The target is the bacterial addiction module antidote protein of the HigA family.

Target sequence: MTAKRPSKSRVRMSHPGAILRDNFLKTHGLSVYRVAKEIGVPLPRLNDIILAKRGISAEMGVLLARYFGTSEDFFVNLQGDFDRRNAERALKVRLAAIRPVVCRRN

Starting minibinder sequence: DDELEEAELARDQALSFLSRIAREAARYPRRRDFYIRTALNFAEQYAGPGSPEEAYDLVEQAFGSHRELLRALRRALEERIERRAEERERERQ

All structures and effects on binding described here are computed predictions, not laboratory measurements.

Suppose someone claims that F17Y/E24A binds better than the starting design, our first reference. Do the predictions agree? No, it comes out far worse. Binder F17 lies among the target's hydrophobic I19, F24, F74 and L78; tyrosine leaves F74 and hydrogen-bonds to target N23. Alanine at binder position 24 gives up the glutamate's hydrogen bonds to target S71 and its contact with T70 and F74. Either swap could be responsible.

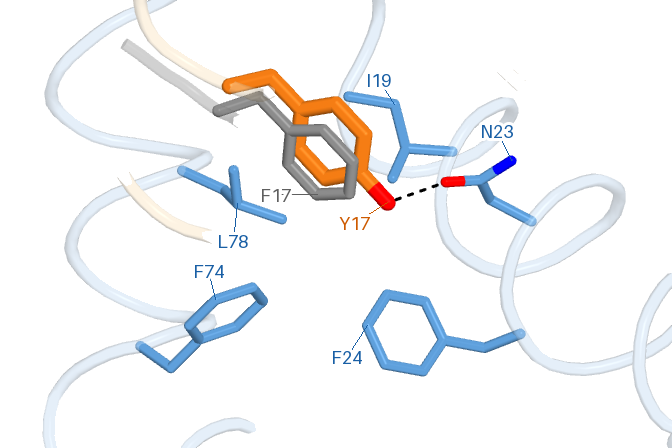
F17Y with target I19, N23, F24, F74 and L78, showing the old side chain in gray, the new in orange and target residues in blue. In every panel, a dashed line is a polar contact in that particular model; some don't hold up in repeat predictions, and the text doesn't count them.

Does A10I/Y46R show enhanced affinity over the reference? No, predicted affinity is diminished. Binder A10 touches target V11 and R12, while the bulkier isoleucine reaches only V11. Arginine at binder position 46 trades contact with target R10 for a hydrogen bond to S14. Repulsion between the two arginines may contribute.

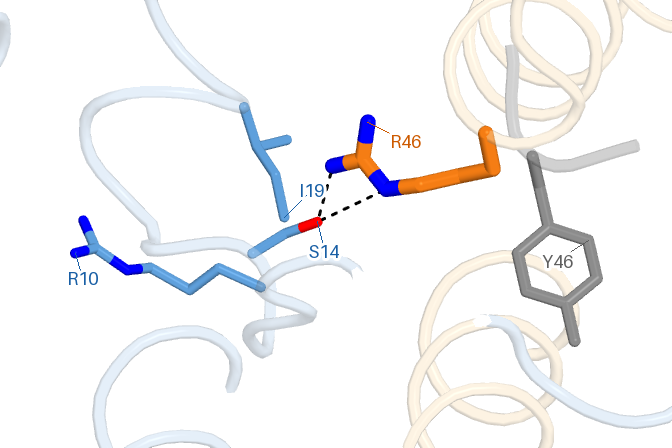
Y46R with target R10, S14 and I19.

Would dropping Q13T/A47D mean missing a better binder? No, modelled binding declines. Binder Q13 hydrogen-bonds to the backbone of target S14, whereas the shorter threonine bonds to R85. The new binder D47 rests against target R10, but binder F17 loses target F24 and F74, which may outweigh that gain.

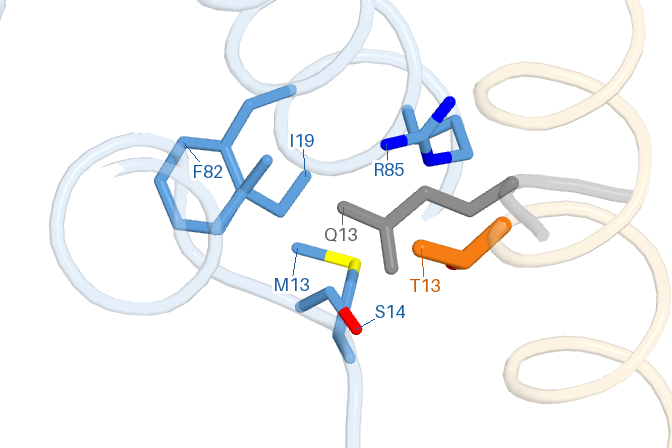
Q13T with target M13, S14, I19, F82 and R85.

Is T38H/F42H better than the reference, worse or the same? Worse, by prediction. Both histidines hydrogen-bond to target N23, but binder position 38 loses the threonine's bond to target H28 and its contact with F24. Binder F17 also parts from target F24. Extra polar bonding seems a poor exchange for covering that aromatic ring.

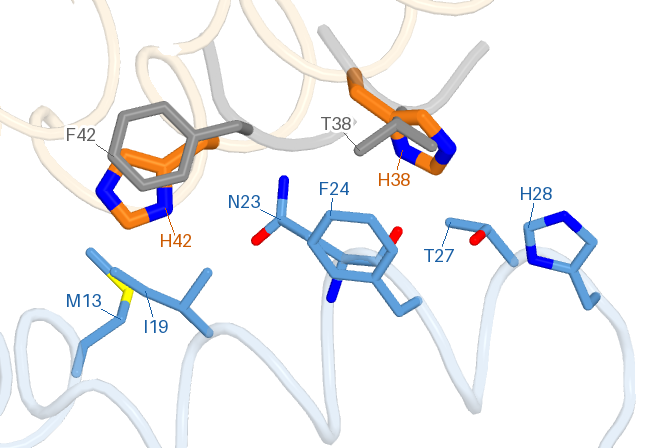
T38H/F42H with target M13, I19, N23, F24, T27 and H28.

What is F17N likely to do to binding? Likely nothing: the prediction is about the same, and the reference stays. Asparagine only grazes target I19, L78 and D81, giving up the phenylalanine's close hydrophobic fit. The contacts do not explain this tolerance, which shows that a well-packed residue is not always indispensable.

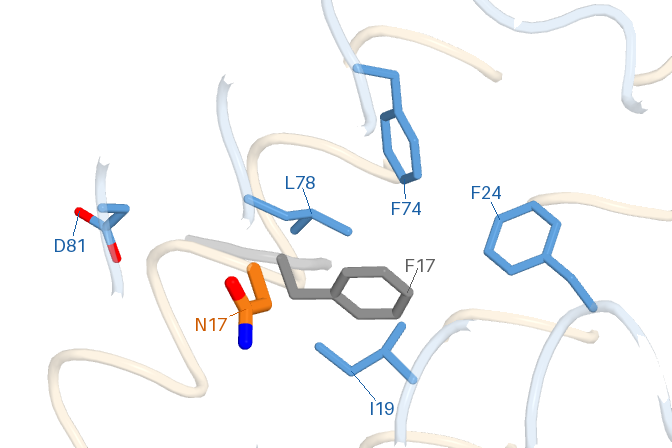
F17N with target I19, F24, F74, L78 and D81.

The claim is that D12N beats the reference. Agree or disagree? Disagree; it is predicted to bind worse. Binder D12 only brushes target R85, and asparagine makes fuller contact, while binder R27 loses its hydrogen bond to target S71. Removing a negative charge near an arginine might cost something, but the contacts offer no clear explanation.

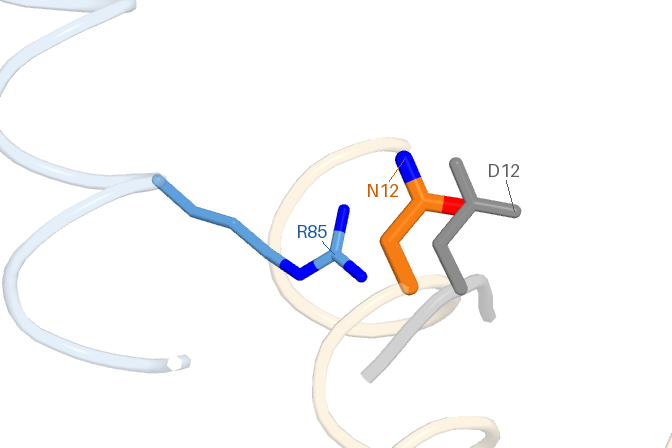
D12N with target R85.

Is affinity enhanced in the E5A/I21E candidate? No, computed affinity is greatly diminished. Alanine removes the salt bridge from binder E5 to target K92. Binder I21 leans on target F74; glutamate keeps that contact and adds hydrogen bonds to target S71, but the binder shifts and its F17 loses target I19. A charge beside an aromatic surface may be costly, though the lost salt bridge could matter too.

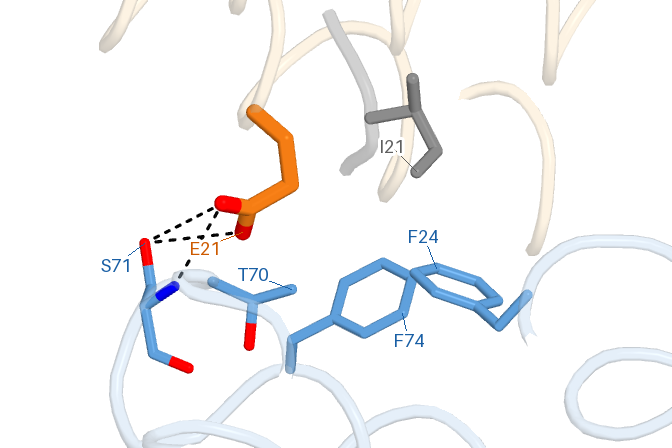
I21E with target F24, T70, S71 and F74.

Would leaving out N41S mean missing a better binder? Yes, it is predicted to bind better and becomes the reference. On the binder's second helix, serine keeps the asparagine's hydrogen bonds to target N23 and T27, and elsewhere binder L9 gains contact with target V11. A smaller, less flexible side chain plausibly serves the same polar partners with an easier fit.

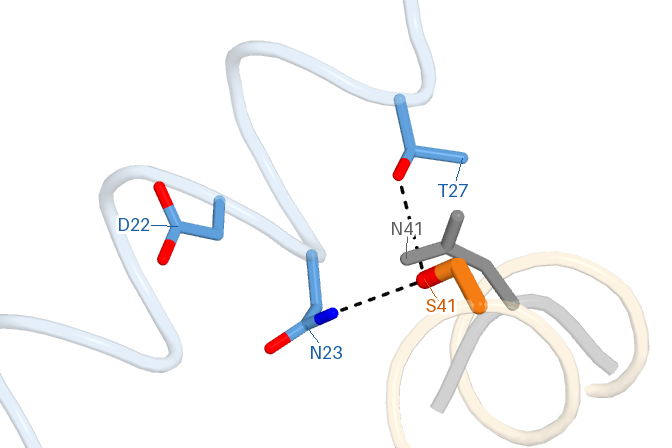
N41S with target D22, N23 and T27.

How does E5N/F34R compare with this reference: better, worse or the same? Its predicted binding is worse. Asparagine at binder position 5 cannot keep the salt bridge to target K92. Binder F34 sits against target F24, H28 and F68; arginine hydrogen-bonds to H28 and the F68 backbone but loses the packing with both phenylalanines. Either loss could account for the decline.

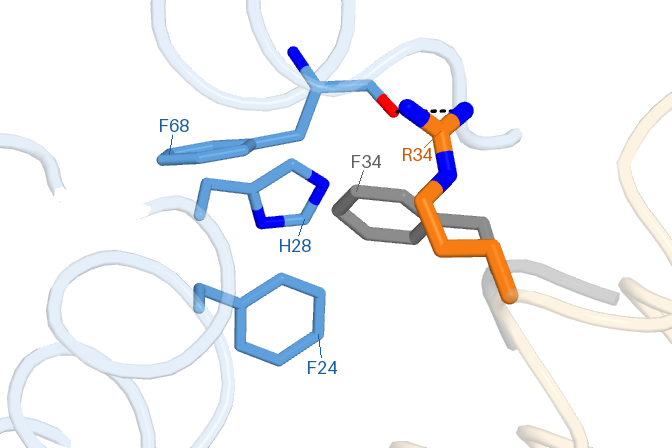
F34R with target F24, H28 and F68.

What should we expect E6N/F42L to do to binding? It is expected to diminish it sharply. The salt bridge between binder E6 and target R89 disappears. Binder F42 spans target M13, S14, I19 and N23, whereas leucine reaches only I19, and the binder sits differently. Leucine may be too small for this patch, though its effect is not isolated.

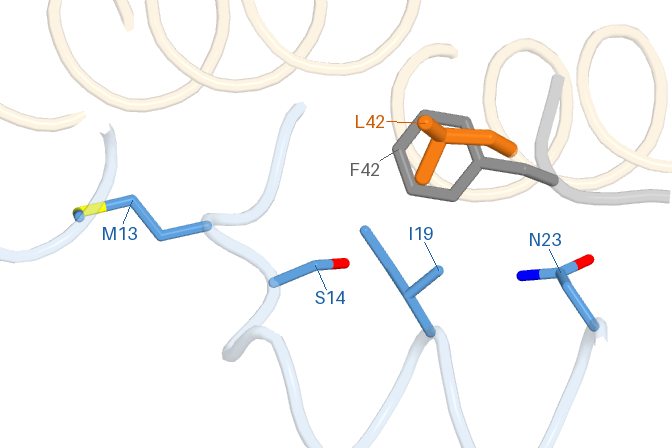
F42L with target M13, S14, I19 and N23.

Take the claim that S41D/F42L improves on the reference. Does it hold? No, modelled binding is far worse. Aspartate loses the serine's hydrogen bonds to target N23 and T27, leucine again meets only target I19, and the binder again moves. Two poor candidates sharing F42L cast suspicion on it, but each also removes a polar interaction.

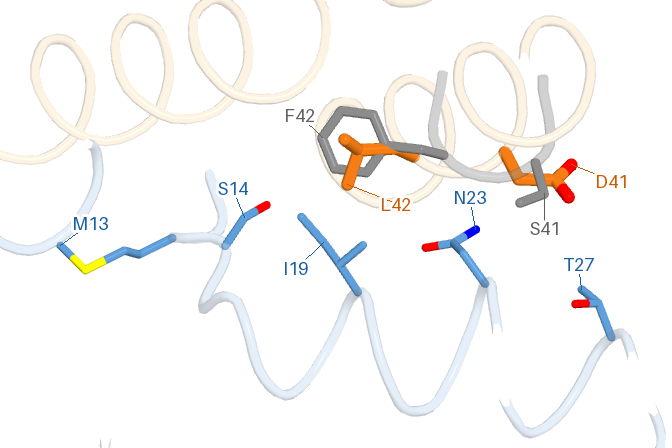
S41D/F42L with target M13, S14, I19, N23 and T27.

Does A7H/R37H have higher affinity than the reference? No, predicted affinity is comparable, and neither swap is kept. Binder position 7 stays on the fringe, skimming target S7 as alanine and S9, R10 and V11 as histidine. At binder position 37, histidine loosens the arginine's contact with target T27 and H28. A new salt bridge from binder D12 to target R85 may help compensate.

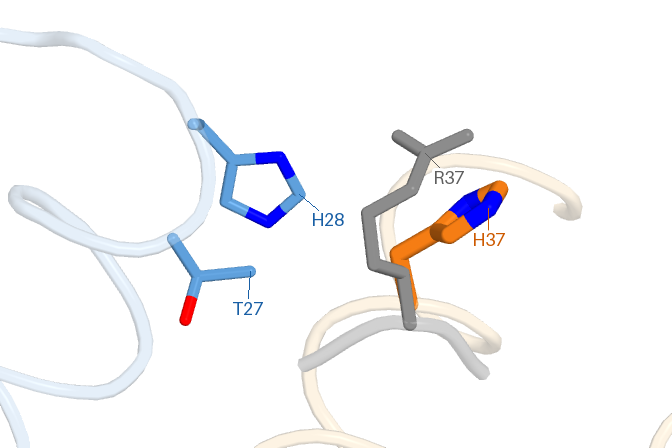
R37H with target T27 and H28.

If we skip Y46F, do we miss a better binder? No, computed binding declines. Binder Y46 lies against target R10 and hydrogen-bonds to it through its own backbone, while phenylalanine hardly reaches R10. The salt bridge from binder E5 to target K92 also goes. Since only a hydroxyl is removed, that group may help position the binder along this target loop.

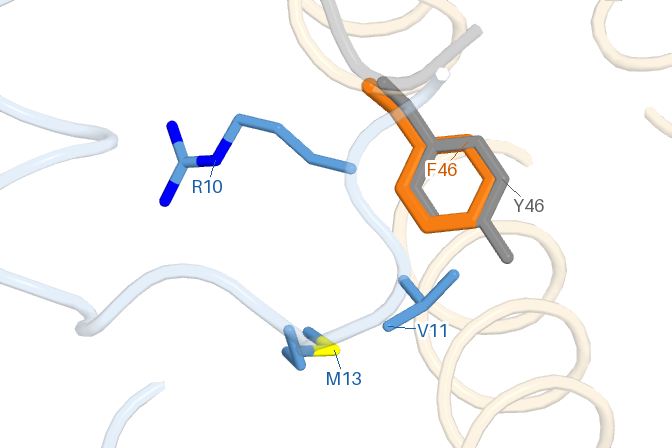
Y46F with target R10, V11 and M13.

Is F17Y on its own better than the reference, worse or the same? Far worse, the prediction says. Tyrosine keeps target I19 and L78 but loses F24 and F74. Because asparagine is tolerated here in the starting design, lost packing alone is an unlikely cause. More plausibly, a ring lengthened by a hydroxyl fits this hydrophobic site badly.

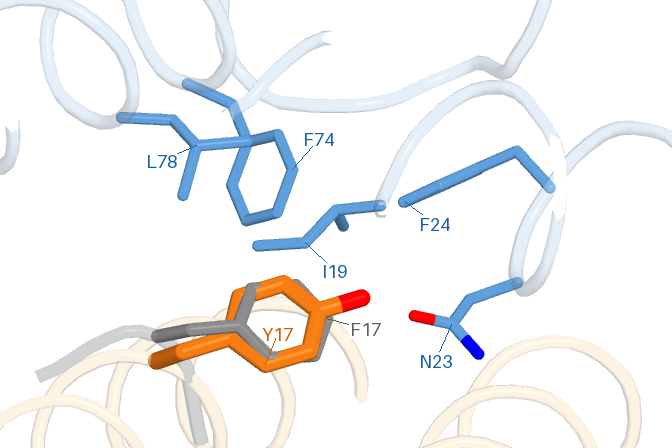
F17Y with target I19, N23, F24, F74 and L78.

What is S16F/G48N likely to do to binding? It is predicted to enhance it, and both swaps join N41S in the reference. Binder S16 hydrogen-bonds to target D81; phenylalanine instead lies across N77 and D81. The binder resettles, bringing its L9 and A10 against target M13. Binder position 48 has no lasting target contact before or after. Broader packing may explain the gain, but replacing glycine could also steady the second helix.

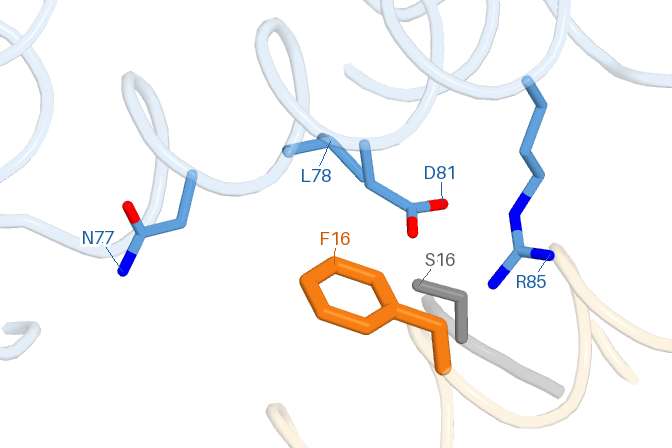
S16F with target N77, L78, D81 and R85.

Consider the claim that D12G/P49S is a better binder than the reference. Agree or disagree? Agree; predicted binding improves, and both swaps are kept. Where binder D12 only skims target R85, glycine hydrogen-bonds to it through the backbone. Binder P49 touches target R10 and V11; serine keeps V11 and forms a backbone-to-backbone hydrogen bond with R10. Glycine may allow a closer approach, and serine has the backbone NH that proline lacks, so either could contribute.

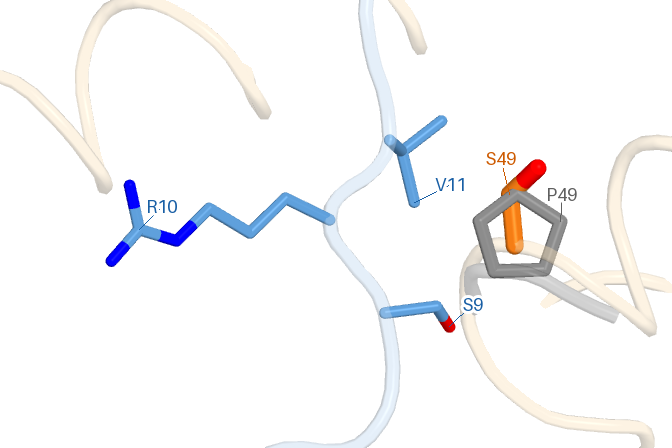
P49S with target S9, R10 and V11.

The best design overall is D12G/S16F/N41S/G48N/P49S. It is predicted to bind far better than the start, with a confidently modelled interface.

Final sequence: DDELEEAELARGQALFFLSRIAREAARYPRRRDFYIRTALSFAEQYANSGSPEEAYDLVEQAFGSHRELLRALRRALEERIERRAEERERERQ

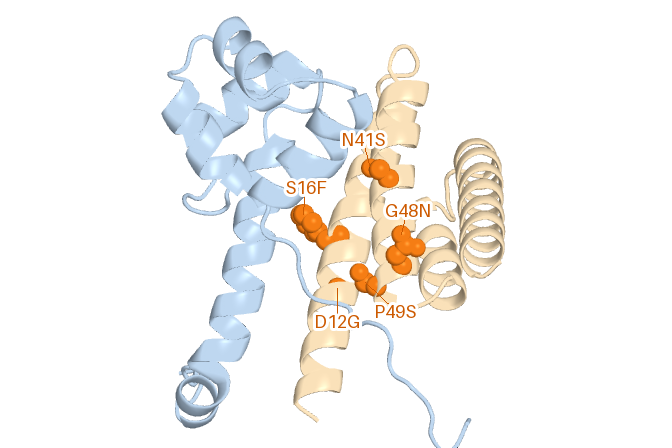
The whole final complex, with the target in pale blue, the binder in pale orange and the side chains that differ from the start as orange spheres.

Against this target, the predictions favor a hydrophobic center bordered by hydrogen bonds. In the center, binder F17, I21, F34 and F42 together cover target I19, F24, F68, F74 and L78. Binder position 17 accepts phenylalanine or even asparagine, but tyrosine is strongly disfavored. Keeping isoleucine at 21 and phenylalanine at 34 and 42 looks safest: charges at 21 or 34, and leucine or histidine at 42, all appear in poorer candidates, though always alongside another swap.

Around that center, the favored binder has polar side chains that reach specific partners: Q13 to the target S14 backbone, E24 to target S71, Y35 to the target backbone from F68 to T70, and T38 to target N23 and H28. A small serine at binder position 41, bonding to target N23 and T27, is the only predicted gain traced to a single swap.

Toward the edges, the predictions favor keeping binder E6 opposite target R89, and tyrosine rather than phenylalanine at binder position 46, while avoiding asparagine at 12. On the evidence of paired swaps, they also favor a binder with an aromatic ring at 16 over target N77 and D81, and small residues at 12 and 49 whose backbones can bond to target R85 and R10, respectively.